# Shaping a minibinder against bacterial gluconokinase

The starting design is a 67-residue minibinder that lays two helices against its target, bacterial gluconokinase. All structures and binding effects here are computed, and none is measured.

Target: MGHSPFLPPLVIMGVSGTGKTVLGAQVAHALDRRFVDADDLHSAANKAKMGSGVPLTDEDRAPWLDSVAVEAARTPAPVIACSALKRTYRDLLRRSAPSLVFIHLDGPREVIADHLARRDHEFMSPDLLDSQLATLEPLAAEEAHATVDVDQSIPDVLNAILDSVNRMSA

Starting design: MKFFEKYDEFYEKNFAEEAEEELKKIAALANDENASEEERQKAWEKFFEYQKKMDKAFLEEEEKENQ

On the binder's first helix, Phe4 sits among target Gly17, Thr18, Val111, Ile112, His115 and Val150. The second helix forms salt bridges with target Asp40 and Arg119, and both helices meet target Phe123.

Each variant is built from and compared with the reference, the best design so far. Mutated residues belong to the binder, and the partners they touch to the target.

## Variant 1

Is the predicted effect of serine, methionine, alanine and isoleucine in place of Lys2, Gln41, Trp44 and Leu59 enhancing, neutral or detrimental? Lys2 pairs with Asp151, and Trp44 covers Gly51, Ser52 and Phe123.

Detrimental. The salt bridge disappears and Ala44 reaches only Phe123, so lost charge pairing and lost surface may both contribute.

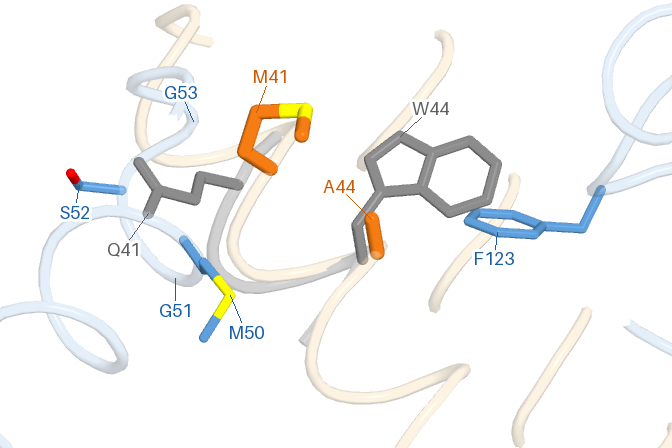
Alanine and methionine in place of Trp44 and Gln41 near target Ser52 and Phe123, with old side chains gray, new ones orange and target residues blue. Each close-up shows one of several predicted models, with close polar atoms joined by dashes; the description keeps to bonds found in a majority of the models.

## Variant 2

Are tyrosine, valine and glutamate in place of Phe47, Phe48 and Leu59 predicted to strengthen binding? Phe47 touches Asp120 and Phe123, Phe48 touches Lys47, and Leu59 spans Val22, Ala25 and Gln26.

No, predicted binding is weaker. Tyr47 hydrogen-bonds to Asp120, but Val48 loses contact and Glu59 keeps only Ala25. The lost nonpolar packing probably outweighs the new bond.

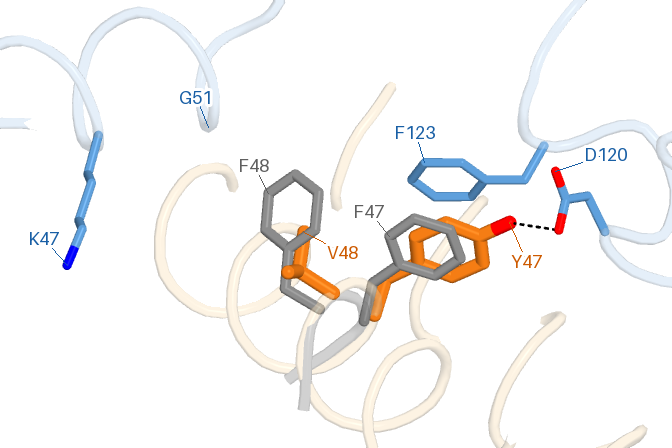
Tyrosine and valine in place of Phe47 and Phe48, with target Lys47, Asp120 and Phe123.

## Variant 3

Can tyrosine, alanine, arginine and aspartate in place of Phe47, Gln51, Lys52 and Glu62 make the design out-bind the reference? Gln51 hydrogen-bonds to Asp120, and Lys52 pairs with Asp40.

No, it is predicted to fall far short. No reliable binding position emerges, leaving the cause uncertain, though alanine cannot supply glutamine's hydrogen bond.

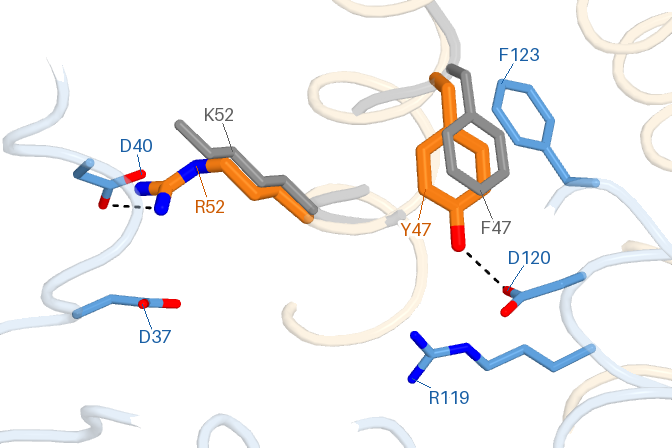
Tyrosine and arginine in place of Phe47 and Lys52, with target Asp40, Asp120 and Phe123.

## Variant 4

Is predicted binding better, worse or the same with threonine, glutamine and methionine in place of Phe4, Tyr7 and Trp44? Phe4 fills its pocket, Tyr7 lies against His115 and Arg119, and Trp44 meets Phe123.

Far worse. The model cannot place the binder with confidence, plausibly because three aromatic anchors vanish together.

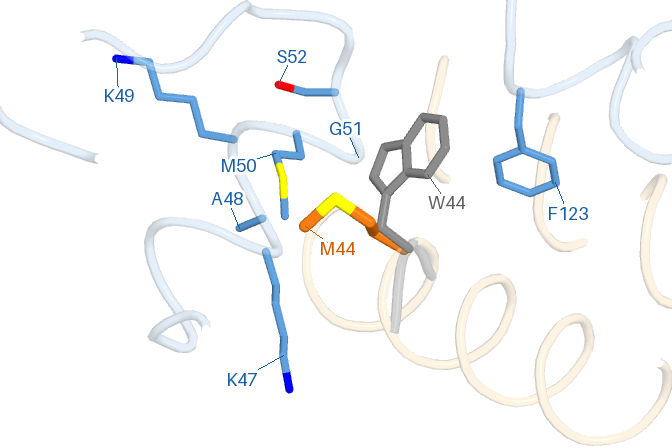
Methionine in place of Trp44, overlaid on the earlier pose beside target Gly51, Ser52 and Phe123.

## Variant 5

Do glutamate, lysine, glycine and alanine in place of Asp8, Leu23, Gln51 and Lys52 tighten or loosen the modelled complex? Asp8 bonds with His115 and Arg118, while Gln51 and Lys52 hold Asp120 and Asp40.

They loosen it greatly. The binder relocates, with Glu8 meeting Arg95 and Lys23 the backbone of Pro98. The original polar pairs may help set its position.

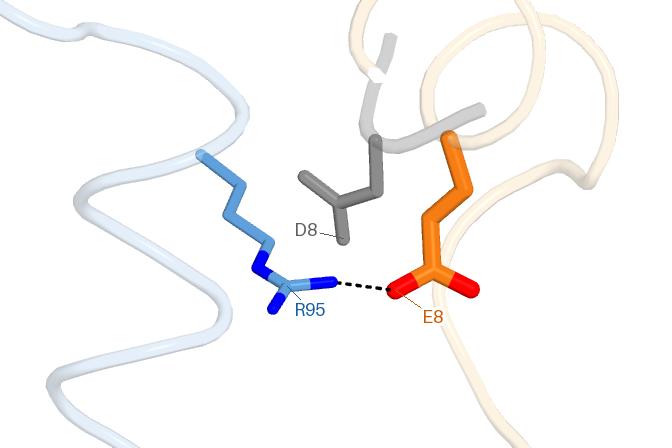
Glutamate in place of Asp8, shown in the new pose with target Arg95.

## Variant 6

How would you classify the predicted effect of glycine in place of Phe47 and tyrosine in place of Phe58? Phe47 rests on Asp120 and Phe123, and Phe58 on Val22 and Ile154.

Strongly detrimental. Gly47 only grazes Phe123, and Tyr58 loses Ile154. Glycine probably leaves a gap and weakens the helix, while a hydroxyl may suit the nonpolar patch poorly.

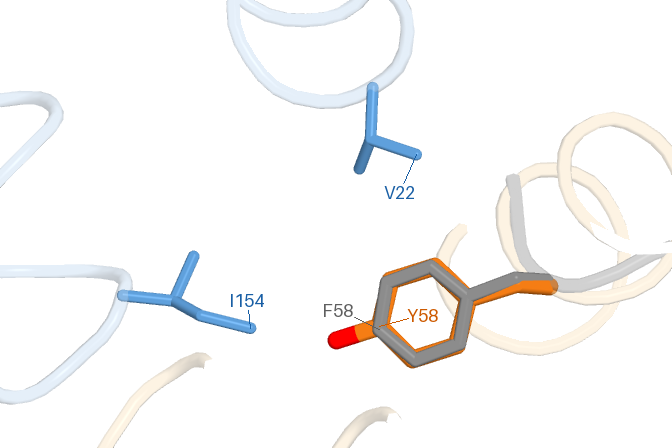
Tyrosine in place of Phe58, with target Val22 and Ile154.

## Variant 7

Is stronger binding predicted with serine, tryptophan and tyrosine in place of Lys2, Phe4 and Phe47? The originals engage Asp151, the Ile112 pocket and Phe123, respectively.

No, it is predicted to be much weaker, with no dependable pose. Tryptophan may be too large for the pocket, but its effect is not isolated.

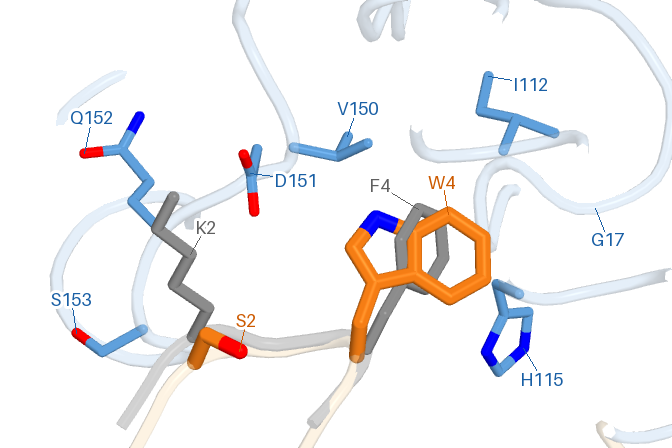
Tryptophan and serine in place of Phe4 and Lys2, with target Ile112, His115 and Asp151.

## Variant 8

Can a variant with aspartate in place of Phe4 and glutamate in place of Asp55 out-bind the reference? Phe4 occupies the pocket, while Asp55 touches Val22 and pairs with Arg119.

No, it falls far short in the model. The pose changes, leaving Asp4 without a steady partner and Glu55 against target Phe6. A largely nonpolar pocket probably disfavors buried charge.

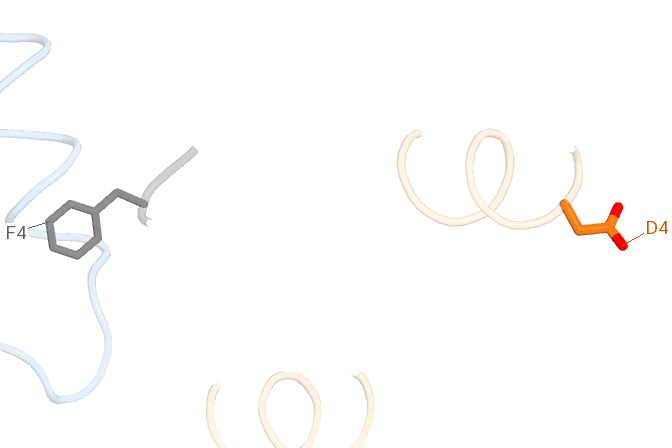
Aspartate in place of Phe4 in the new pose, with no target residue near enough to draw.

## Variant 9

With glutamate, histidine, serine and lysine in place of Lys2, Phe4, Asn31 and Glu63, is predicted binding better, worse or the same? Lys2 holds Asp151 and Phe4 the pocket; the others make little or no contact.

Far worse, and the placement is uncertain. Glu2 may repel Asp151, and histidine may be too polar for the pocket.

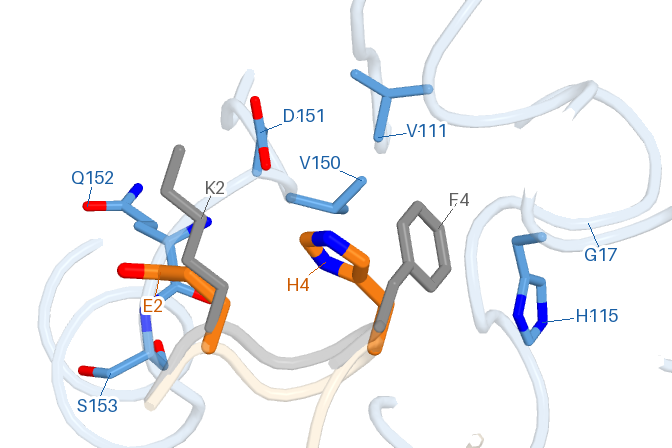
Histidine and glutamate in place of Phe4 and Lys2, overlaid on the earlier pose with target His115, Val150 and Asp151.

## Variant 10

Do valine in place of Leu29 and tyrosine in place of Asn31 tighten or loosen the modelled complex? Leu29 has no steady partner, and Asn31 only brushes Glu122.

They tighten it, and both mutations enter the reference. Tyr31 lies against Phe123 and hydrogen-bonds to its backbone, and binder Leu23 now packs there too. Tyrosine's combination of ring and hydroxyl is the likely benefit, though Val29, still without a partner, could help indirectly.

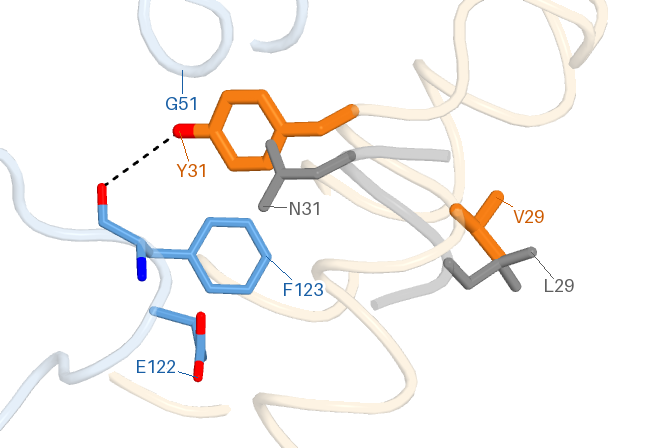
Tyrosine and valine in place of Asn31 and Leu29, with target Glu122 and Phe123.

## Variant 11

Are histidine, phenylalanine and leucine in place of Lys2, Leu23 and Tyr31 enhancing, neutral or detrimental to predicted affinity? Lys2 pairs with Asp151, and the other two touch Phe123.

Strongly detrimental. His2 hydrogen-bonds to Asp151, but Phe23 touches only His121 and Leu31 loses contact. Releasing Phe123 and giving up the salt bridge are plausible costs.

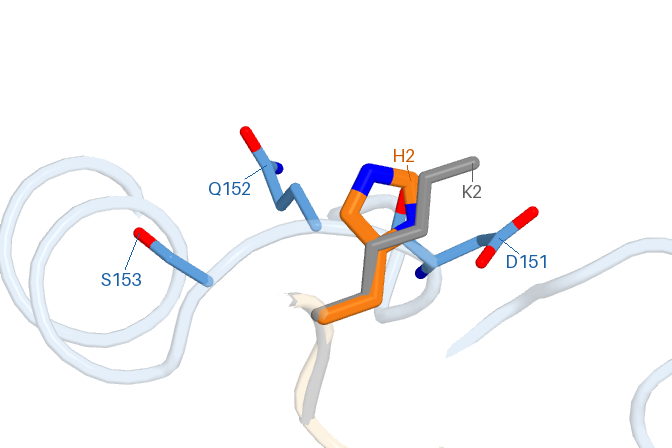
Histidine in place of Lys2, with target Asp151, Gln152 and Ser153.

## Variant 12

Are glutamate, aspartate, tryptophan and glutamate in place of Asp8, Glu20, Phe47 and Lys52 predicted to strengthen binding? Asp8 meets His115 and Arg118, Phe47 meets Phe123, and Lys52 pairs with Asp40.

No, predicted binding is much weaker. Glu8 forms a salt bridge with Arg118, but Glu52 puts negative charge beside Asp40, and several binder residues release Phe123. Repulsion and lost packing probably dominate.

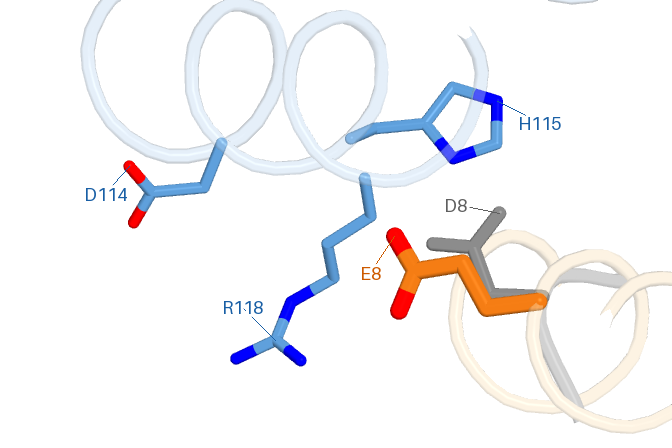
Glutamate in place of Asp8, with target Asp114, His115 and Arg118.

## Variant 13

Can the design out-bind the reference with alanine, arginine, asparagine and valine in place of Lys2, Tyr7, Phe48 and Phe58? Tyr7 rests on His115 and Arg119, and Phe58 on Val22 and Ile154.

No, the prediction falls far short, without a trustworthy pose. Losing three rings may hurt, as may positive charge near target Arg119.

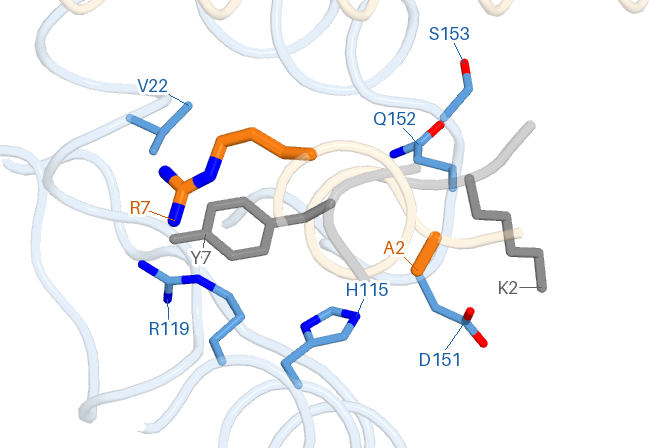
Arginine and alanine in place of Tyr7 and Lys2, with target His115, Arg119 and Asp151.

## Variant 14

Do arginine, tryptophan, aspartate and alanine in place of Lys6, Tyr7, Ala30 and Gln51 leave predicted binding better, worse or the same? Tyr7 touches His115, Ala30 touches Phe123, and Gln51 bonds to Asp120.

Far worse. The pose is too uncertain to explain why, though charge beside target Phe123 and a missing hydrogen bond are candidates.

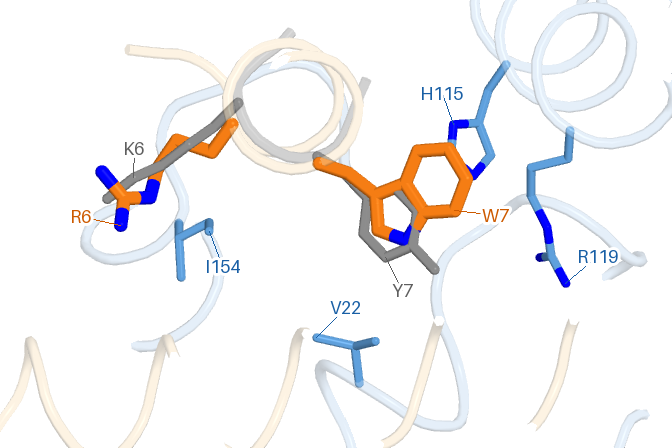
Tryptophan and arginine in place of Tyr7 and Lys6, with target His115, Arg119 and Ile154.

## Variant 15

Does the modelled complex tighten or loosen with tyrosine, glutamate and tyrosine in place of Leu23, Gln41 and Lys56? Leu23 touches His121 and Phe123, Gln41 touches Ala48, and Lys56 has no steady partner.

It tightens, and all three mutations carry forward. Tyr23 adds Asp120, Glu41 adds Ala45, and Tyr56 reaches Thr21. Binder Lys52 also gains a salt bridge with Asp37. Broader coverage probably outweighs packing lost at binder Ala30 and Phe47.

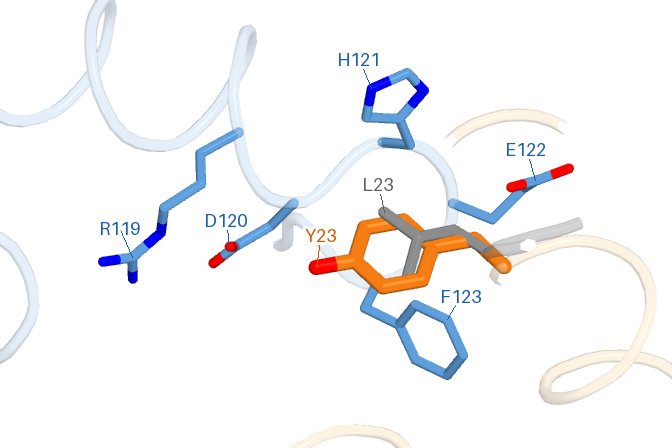
Tyrosine in place of Leu23, with target Asp120, His121 and Phe123.

## Variant 16

How would you classify the predicted effect of tyrosine, glutamate and valine in place of Lys52, Met54 and Leu59? Lys52 bridges Asp37 and Asp40, Met54 touches Arg119, and Leu59 spans Val22, Ala25 and Gln26.

Detrimental. Glu54 pairs with Arg119, but Val59 loses Gln26 and Tyr52 merely rests against the two aspartates. A neutral ring is probably a poor substitute for positive charge there.

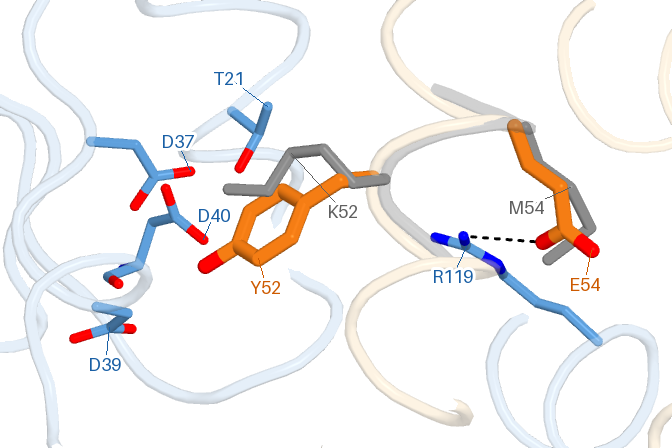
Tyrosine and glutamate in place of Lys52 and Met54, with target Asp37, Asp40 and Arg119.

## Variant 17

Is stronger binding expected with lysine, phenylalanine and arginine in place of Phe4, Tyr23 and Glu41? Phe4 fills the pocket, Tyr23 lines the Phe123 loop, and Glu41 touches Ala45 and Ala48.

No, much weaker binding is expected, and no convincing pose emerges. Burying lysine's charge is a plausible penalty, though the other mutations may contribute.

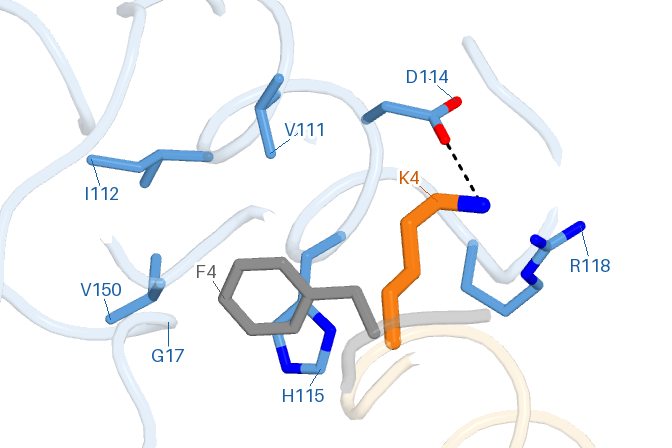
Lysine in place of Phe4, with target Val111, Ile112, His115 and Val150.

## Variant 18

Can a variant with glycine, glutamine, valine and arginine in place of Ala27, Met54, Leu59 and Glu63 out-bind the reference? The first three touch Phe123, Arg119 and the Val22 patch, respectively, while Glu63 grazes His29.

Yes, in the model it can, and all four mutations are kept. Arg63 settles against His29 and Val59 holds the patch, while Gly27 and Gln54 nearly lose contact. Binder Tyr11 gains His121 and a hydrogen bond to the Arg119 backbone, and binder Tyr56 reaches Phe35. A subtle reseating may explain the gain.

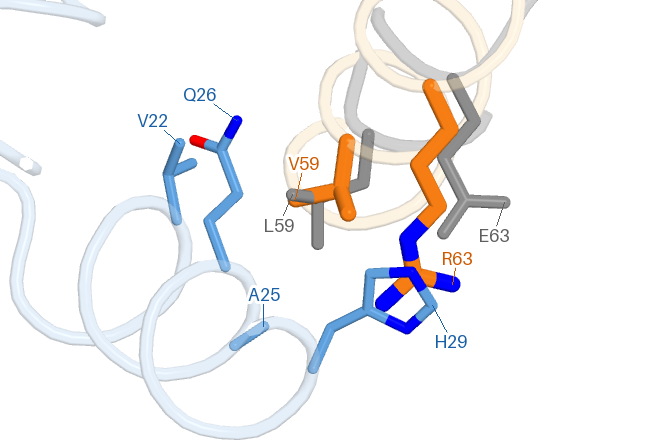
Valine and arginine in place of Leu59 and Glu63, with target Val22, Ala25, Gln26 and His29.

## Variant 19

Is predicted binding better, worse or the same with methionine in place of Phe3 and leucine in place of Glu62? Phe3 touches target Gly19, Val22, Leu23 and Ile154, and Glu62 touches Ile154.

About the same, so the reference stays. Met3 loses Gly19 and Val22 but keeps the backbone hydrogen bond to Gln152, while Leu62 adds Gln26. Gains and losses may cancel.

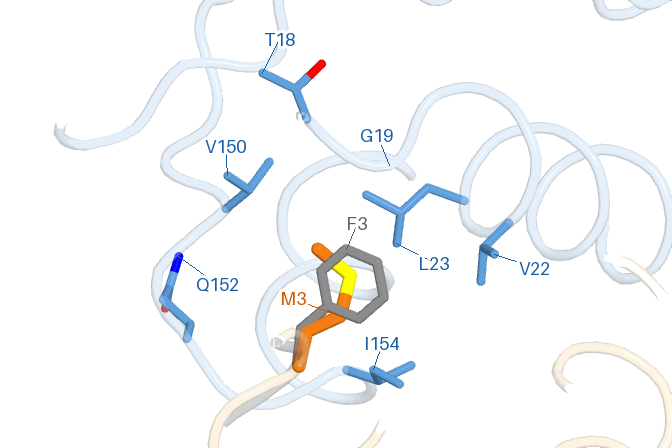
Methionine in place of Phe3, with target Leu23, Gln152 and Ile154.

## What the target wants

Variant 18 is the best design, predicted to bind far better than the start and with a confidently modelled interface. It carries Tyr23, Gly27, Val29, Tyr31, Glu41, Gln54, Tyr56, Val59 and Arg63.

Final design: MKFFEKYDEFYEKNFAEEAEEEYKKIGAVAYDENASEEEREKAWEKFFEYQKKQDYAFVEEERKENQ

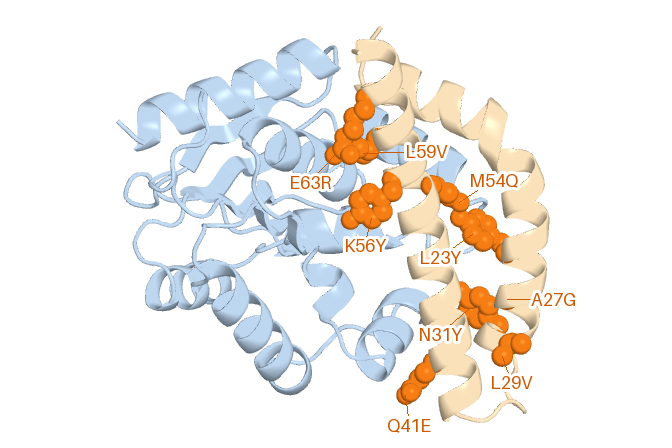
The final complex, with the target pale blue, the binder pale orange and side chains changed from the start as orange spheres.

Because the mutations come in groups, preferences at single positions are inferences. The predictions favor phenylalanine at binder position 4, since every variant replacing it fares far worse. They also favor surrounding target Phe123 with aromatic rings at binder positions 23, 31, 44 and 47, with tyrosine at 31 adding a hydrogen bond. Along the target helix bearing Thr21 and Val22, they favor nonpolar side chains at binder positions 3, 58 and 59, with Tyr56 and Arg63 extending the edge.

Among the binder's polar contacts, the predictions favor Lys52 facing Asp37 and Asp40, Lys2 facing Asp151, Gln51 facing Asp120, and Asp8 facing His115 and Arg118. They disfavor charge or extra bulk at position 4, an acid at position 52, and small side chains in place of the interface's aromatic rings.